Interviewer: The target is the HPt domain-containing protein from Treponema sp.

Target sequence: MDLCETLATINVDIEEALGRFMGNKDLLVMMYKKMPDSINKNKDIIPDIQAGNIDAAIQKAHTLKGNMGNLSIKPMYEAYAKITEQLRAGDTAGATEGVNAIQDYQNKLLEILANC

Starting minibinder: DDDDDEDIDALEEELEKLIKKLFKLMEKLAPKKDEKDVKDMFKFLEFIEKQLEKIEKKEDDHHHHDSDDKKDPKKKLKKLIRIARVFMSFFFN

Modelled complex:
């Protein structure tokens, strides 16, 4: 299976993303291949929460939300949208649970992207 | 008719600013980037410039062809701006 077909099996809305990229699949694939770098730059949300650096945690969660939304990675978009809201409301326990809950999906996404 | 009140000229200016910013960043970072990434960045910018040129050419063309392949220029510009910002976020942030 090509990359887009594989991503579609894990609730990435490829049709929506392709429409945003005006049908240019090569550009869309290029952006999916950059996603591991984005995730790695923004992954340490729980350490920021534990250190009391809530503004930094919000910035990381909000960046992941935006990037996942733009590439139609729906499960991570929804997770980080909720995490962002929880952090802004002071619900650090709920945000921590949300980060932990999305890790299996995130790791599966990263495995798919590492083998392309 | 619920479109925003942004005009086409403002959207074109915003996109041109993003393209110029991306070219400057690519020139600055090209020696430090993987050659494949640099080639992909230029393919992306070439695509954006071609799409913008098509939009600008249709605005000046008095013999406008009305076909189903024609895209709303505002929608195209908003998509291109979003694509350029996604590119910026992933490559330079």
């Amino acid at each position: 299976m090509d990359l887009c077909e594989t991503l579609a099996t894990i609730n990435v809305d490829i049709e929506e993303a392709l429409g945003r990229f005006m049908g240019n699949k090569d550009l869309l694939v290029m952006m999916y291949k950059k996603m591991p770098d984005s995730i790695n730059k923004n992954k340490d949300i729980i350490p920021d929460i534990q250190a009391g650096n809530i503004d930094a945690a919000i910035q990381k969660a909000h960046t992941l939300k935006g990037n996942m939304g733009n590439l139609s990675i729906k499960p991570m978009y929804e997770a980080y949208a909720k995490i962002t809201e929880q952090l802004r409301a002071g619900d650090t326990a709920g945000a921590t649970e949300g980060v932990n809950a999305i890790q299996d999906y995130q790791n599966k996404l990263l495995e798919i992207l590492a083998n392309c | 008719d619920d479109d925003d009140d942004e005009d086409i000229d403002a959207l074109e200016e915003e996109l041109e600013k993003l393209i110029k910013k991306l070219f400057k960043l690519m020139e600055k970072l090209a020696p430090k980037k993987d050659e494949k990434d640099v080639k992909d960045m230029f393919k992306f910018l070439e695509f954006i410039e071609k799409q913008l040129e098509k939009i600008e050419k249709k605005e000046d063309d008095h013999h406008h062809h009305d076909s189903d392949d024609k895209k709303d220029p505002k929608k195209k510009l908003k998509k291109l701006i979003r694509i350029a910002r996604v590119f910026m976020s992933f490559f330079f942030n």

Designer: All structures and outcomes here are computed, with effects on binding predicted from modelled interfaces rather than measured.

Interviewer: The first round makes Arg82→Tyr, in helix 3 of the binder. What happens?

Designer: It is predicted to bind better. Arg82 lies against the target's Arg20, putting like charges close together. Tyrosine still rests on Arg20 and also reaches the target's Asn70, with which it forms a hydrogen bond. Relief of the repulsion is a likely reason for the gain. This variant becomes the parent, the design that new substitutions are made on and compared with.

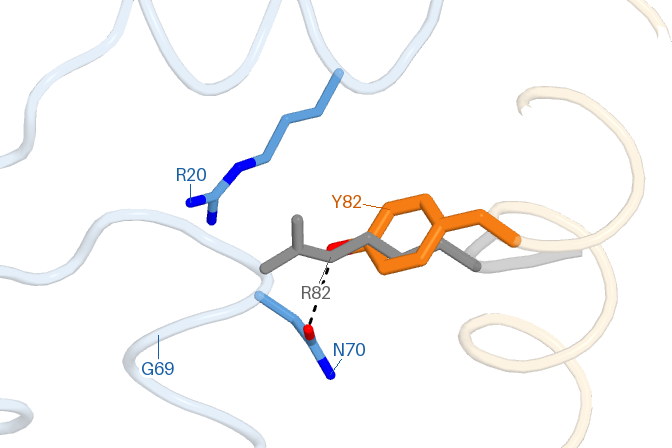
Arg82→Tyr near target Arg20 and Asn70, with the old side chain gray, the new one orange and target residues blue. Dashes in these pictures mark polar contacts in a single prediction; the discussion ignores those that don't recur across predictions.

Interviewer: What about Phe87→Asn/Phe90→Leu, in the same helix?

Designer: The calculation strongly disfavors the pair. In the parent, Phe87 covers the target's Met30 and Met31, while Phe90 nestles among Met31, Lys34, Met35, Asn67 and Leu71. The variant has no reliable placement on the target, so its contacts are unknown. A small polar amide and a shorter aliphatic group probably cover this greasy patch poorly, though their effects can't be separated. The parent stays.

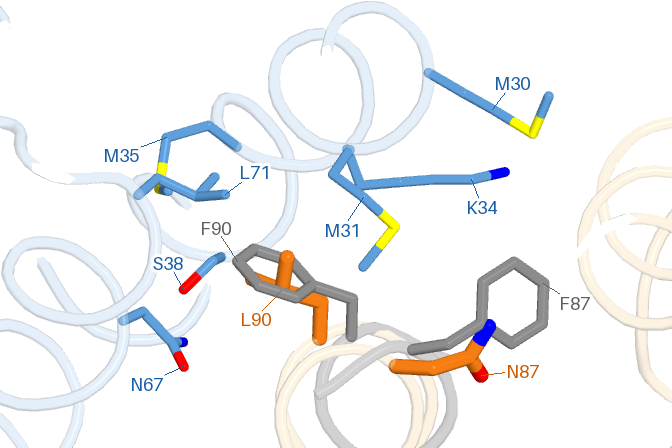
Phe87→Asn/Phe90→Leu with target Met30, Met31, Lys34, Met35 and Leu71.

Interviewer: And Phe44→Lys/Phe47→Tyr, in helix 2?

Designer: This variant is far less likely to bind, by the model, and is dropped. Phe44 only grazes the target's Leu27, and Phe47 lies against Asn24 and Leu27. With the substitutions, no trustworthy binding arrangement emerges. A charge or a hydroxyl may be costly to bury beside that leucine, and either could be responsible.

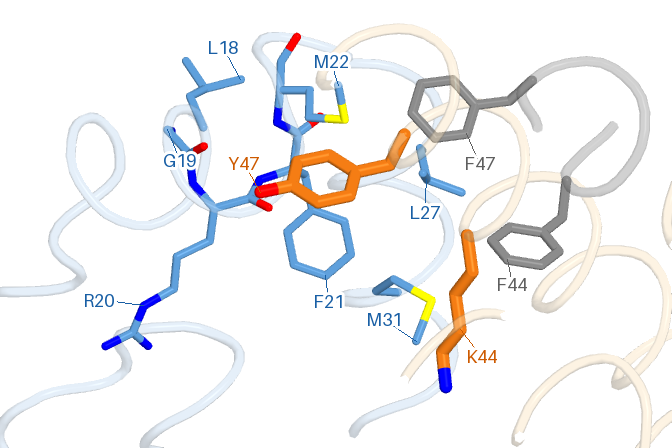
Phe44→Lys/Phe47→Tyr laid onto the parent's pose, near target Phe21, Met22 and Leu27.

Interviewer: How does Asp37→Ser/Phe87→Arg fare, spanning helices 2 and 3?

Designer: It is predicted to bind much worse, and the model cannot settle on a complex. Asp37 normally forms a salt bridge with the target's Lys34, which serine cannot do. Arginine brings a positive charge where Phe87 met the target's Met30 and Met31, close to that same lysine. Both are plausible liabilities, and neither is kept.

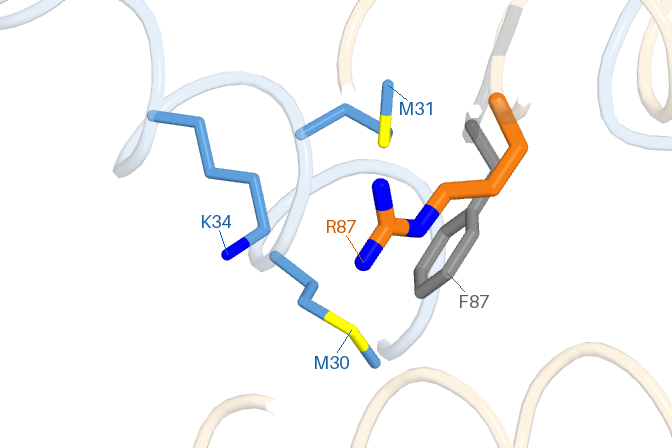
Phe87→Arg with target Met30, Met31 and Lys34.

Interviewer: Next is Val86→Leu/Phe91→Tyr, both in helix 3.

Designer: The calculation favors it, making it the new parent. Val86 touches the target's Phe21 and Asn70, and the longer leucine keeps both while extending to Met31. Tyr91 leans on the target's Lys34 just as phenylalanine did. Fuller hydrophobic packing at position 86 is the visible difference, but the tyrosine may contribute too.

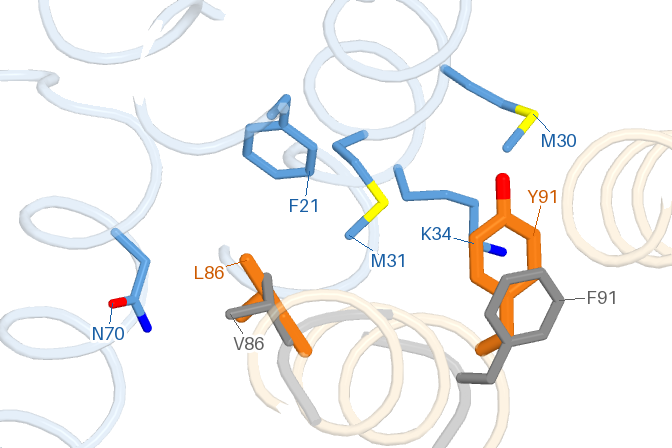
Val86→Leu/Phe91→Tyr with target Phe21, Met31, Lys34 and Asn70.

Interviewer: What does Glu59→Val do, in helix 2?

Designer: It is predicted to be neutral. Neither side chain makes lasting contact with the target, which is probably why trading a charge for a hydrophobic group matters so little. The parent keeps its glutamate.

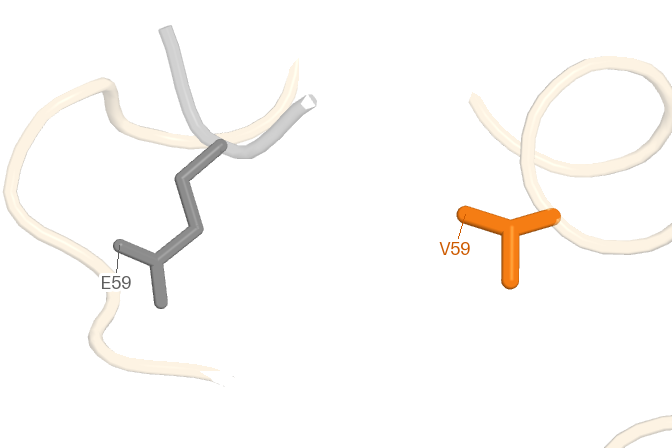
Glu59→Val, with the parent laid onto the new pose and no target residue close enough to draw.

Interviewer: And the charge reversal Glu56→Lys, in that same helix?

Designer: Predicted binding is about the same, so it isn't adopted. Position 56 stays clear of the target with either residue. Elsewhere, the binder's Asn93 exchanges its backbone hydrogen bond to the target's Lys41 for another hydrogen bond to that residue, with no evident benefit.

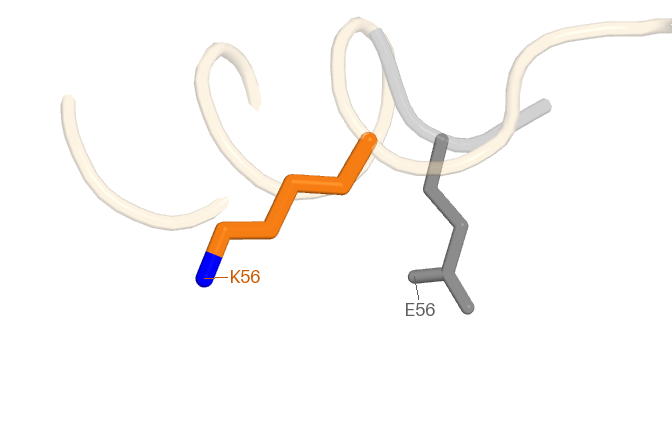
Glu56→Lys, with no target residue close enough to draw.

Interviewer: What comes of Lys76→Ile/Tyr82→Gln, in helix 3?

Designer: The pair is expected to hurt. Isoleucine maintains the contact Lys76 had with the target's Met22, but glutamine only brushes Arg20 and Asn70 and lacks the tyrosine's hydrogen bond. The binder's Ile83 also leaves Met22, while Leu86 picks up the target's Asn67 and Leu71, and Phe87 picks up Met31. With losses and gains mixed, the cost can't be assigned to one substitution. The parent stands.

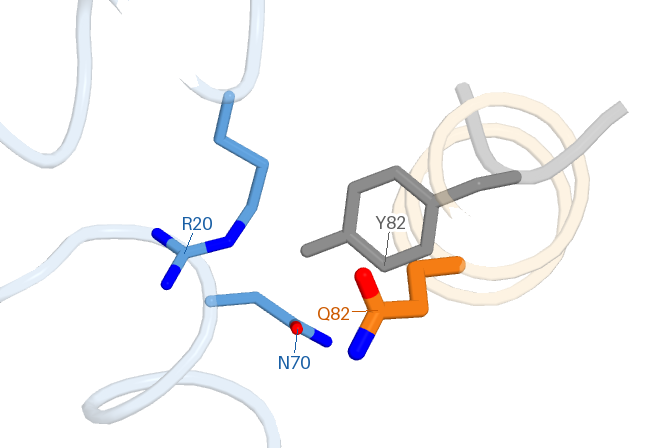
Tyr82→Gln with target Arg20 and Asn70.

Interviewer: Then Lys79→Gly/Tyr82→Ala, also in helix 3?

Designer: This pair is predicted to be beneficial and gives the new parent. Lys79 had a hydrogen bond to the backbone of the target's Gly19 and rested on Met22, whereas glycine just skims Arg20 and Met22. Alanine likewise gives up the tyrosine's hydrogen bond and only lightly meets Arg20 and Asn70. Ile83, Leu86 and Phe87 shift their contacts as in the previous round, so the contacts don't explain the opposite outcome. Removing bulk and another positive charge near the target's Arg20 may help. Evidently the bond from Tyr82 is dispensable here.

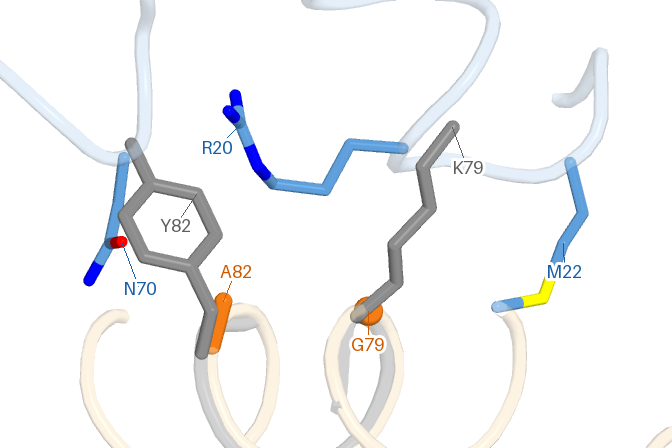
Lys79→Gly/Tyr82→Ala, with the parent laid onto the new pose, near target Arg20, Met22 and Asn70.

Interviewer: What about Phe87→Met/Asn93→Glu, in helix 3 and at the binder's C-terminus?

Designer: The model makes this variant more likely to bind, and both substitutions are carried forward. Met87 has only a light touch on the target's Met31, where phenylalanine covered Met30 and Met31. But the binder's Phe44 now settles against Leu27, Met30 and Met31. Perhaps flexible methionine makes room for that ring while keeping the site nonpolar, unlike asparagine or arginine. Glu93 retains the backbone hydrogen bond to the target's Lys41 and puts a negative side chain nearby. This round alone can't divide the credit.

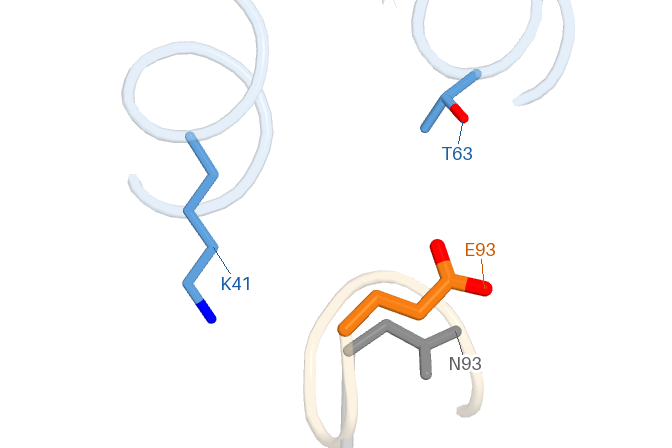
Asn93→Glu with target Lys41 and Thr63.

Interviewer: How does Asp40→Glu do, in helix 2?

Designer: The calculation is indifferent to it. Both acids lie against the target's Met30, and the extra methylene finds no new partner. Asp40 stays.

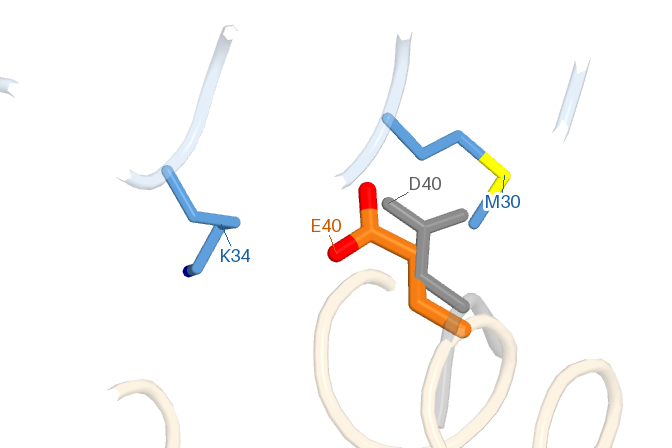
Asp40→Glu with target Met30 and Lys34.

Interviewer: And with a helix 1 substitution, as Leu22→Met/Asp40→Glu?

Designer: That is predicted to be neutral as well. The binder's residue 22 doesn't engage the target as leucine or methionine, and Glu40 repeats the aspartate's contact with the target's Met30. The parent is unchanged.

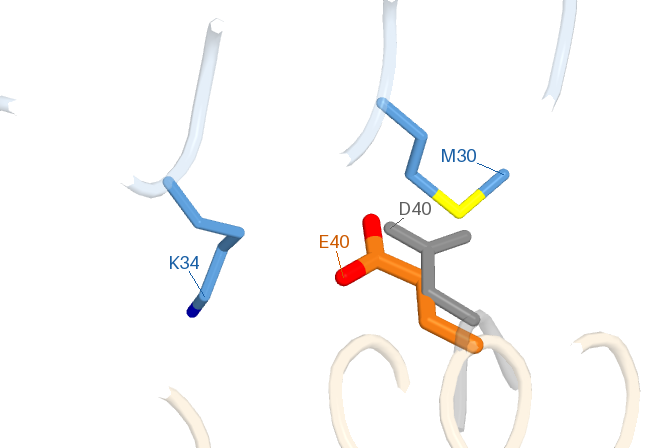
Asp40→Glu, from Leu22→Met/Asp40→Glu, with target Met30 and Lys34.

Interviewer: What of Lys20→Ala/Asp40→Glu?

Designer: It is expected neither to help nor to hurt, and is set aside. The binder's Lys20, in helix 1, has no consistent partner on the target, so trimming it removes nothing from the interface. Glu40 still rests on the target's Met30.

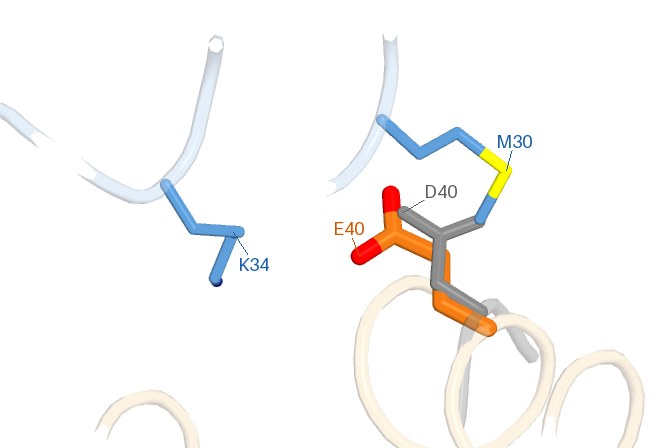
Asp40→Glu, from Lys20→Ala/Asp40→Glu, with target Met30 and Lys34.

Interviewer: And Asp40→Glu/His65→Leu?

Designer: Predicted binding is level with the parent, which remains in place. Position 65 is in a binder loop, where neither histidine nor leucine holds on to the target. Position 40 keeps its usual contact with the target's Met30.

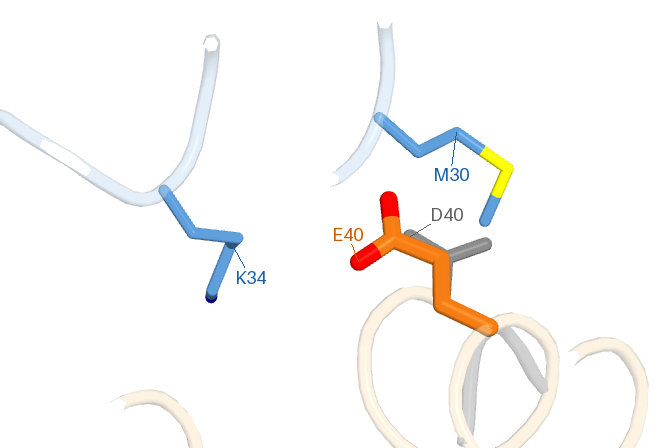
Asp40→Glu, from Asp40→Glu/His65→Leu, with target Met30 and Lys34.

Interviewer: Lys20→Ala/Glu93→Asn restores the original terminal residue. What follows?

Designer: The calculation shows no real preference, so the parent is retained. Ala20 is off the interface, and residue 93 bonds to the target's Lys41 through its backbone with either side chain. Since Lys20→Ala appeared neutral before, the glutamate seems to add little. That points to Phe87→Met as the likelier source of their earlier joint gain.

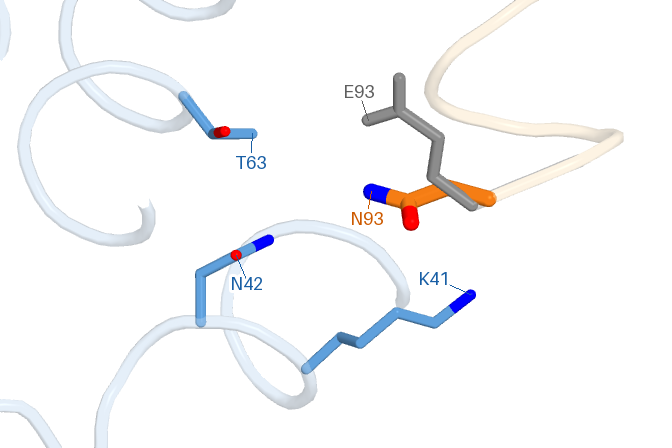
Glu93→Asn with target Lys41, Asn42 and Thr63.

Interviewer: What happens with Lys43→Trp/Phe47→Ile, in helix 2?

Designer: It is predicted to be strongly deleterious and is not kept. Lys43 only grazes the target's Leu27 and Met30, and tryptophan makes firmer contact with Met30. But Phe47 was seated among the target's Phe21, Met22, Asn24 and Leu27, while isoleucine loses Phe21 and scarcely reaches the others. The binder's Lys76 also comes away from Met22. Losing the broad ring is a likely cause, although the bulky tryptophan could share the blame.

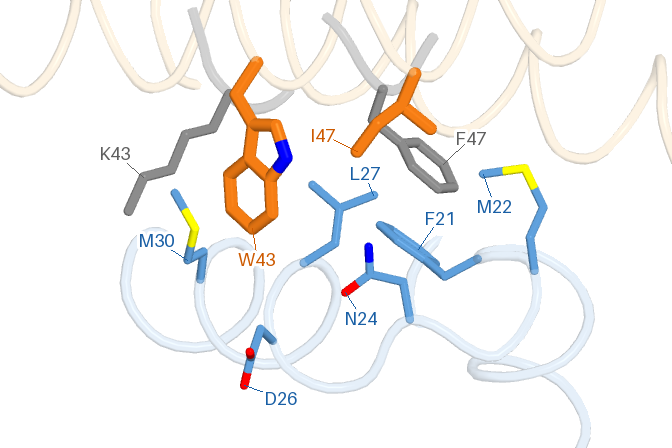
Lys43→Trp/Phe47→Ile with target Phe21, Met22, Asn24, Leu27 and Met30.

Interviewer: Which design comes out best overall?

Designer: The parent established by Phe87→Met/Asn93→Glu, which is predicted to bind far better than the start and has a confidently modelled interface. Relative to the start, it carries Lys79→Gly/Arg82→Ala/Val86→Leu/Phe87→Met/Phe91→Tyr/Asn93→Glu.

Final sequence: DDDDDEDIDALEEELEKLIKKLFKLMEKLAPKKDEKDVKDMFKFLEFIEKQLEKIEKKEDDHHHHDSDDKKDPKKKLKGLIAIARLMMSFYFE

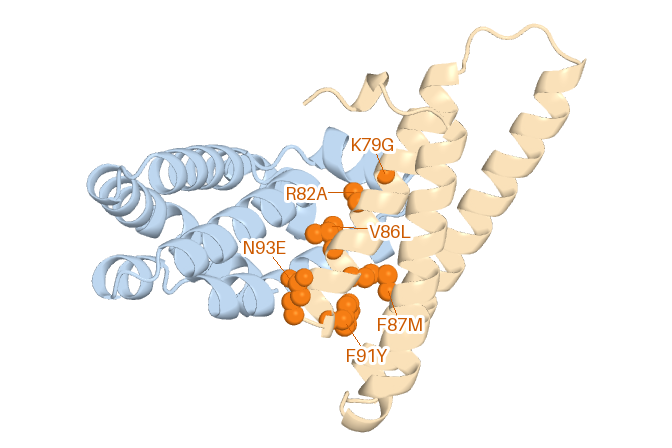
The final complex, with the target pale blue, the binder pale orange and side chains that differ from the start as orange spheres.

Interviewer: So what does this target want from a binder?

Designer: The predictions favor nonpolar coverage of the target's Phe21, Met22, Leu27, Met30, Met31, Met35 and Leu71 by binder helices 2 and 3. The best design uses phenylalanines at 44, 47 and 90, leucine at 86 and methionine at 87, supported by Leu80 and Ile83. Beside the target's Arg20, the calculation prefers uncharged residues, and small ones at 79 and 82 do best together.

Around that core, the modelled binder pairs Asp37 and Tyr91 with the target's Lys34, hydrogen-bonds Ser89 to Asn67, and meets Lys41 with the backbone of residue 93. Either acid suits position 40, and the substitutions away from the interface leave predicted binding about where it was.

The predictions argue against positive charge beside the target's Arg20, polar or charged residues at binder positions 44 and 87, and replacing Phe47 or Phe90. The evidence on those four positions comes from paired substitutions, so it speaks more firmly for preserving the hydrophobic patch as a whole than for any single residue.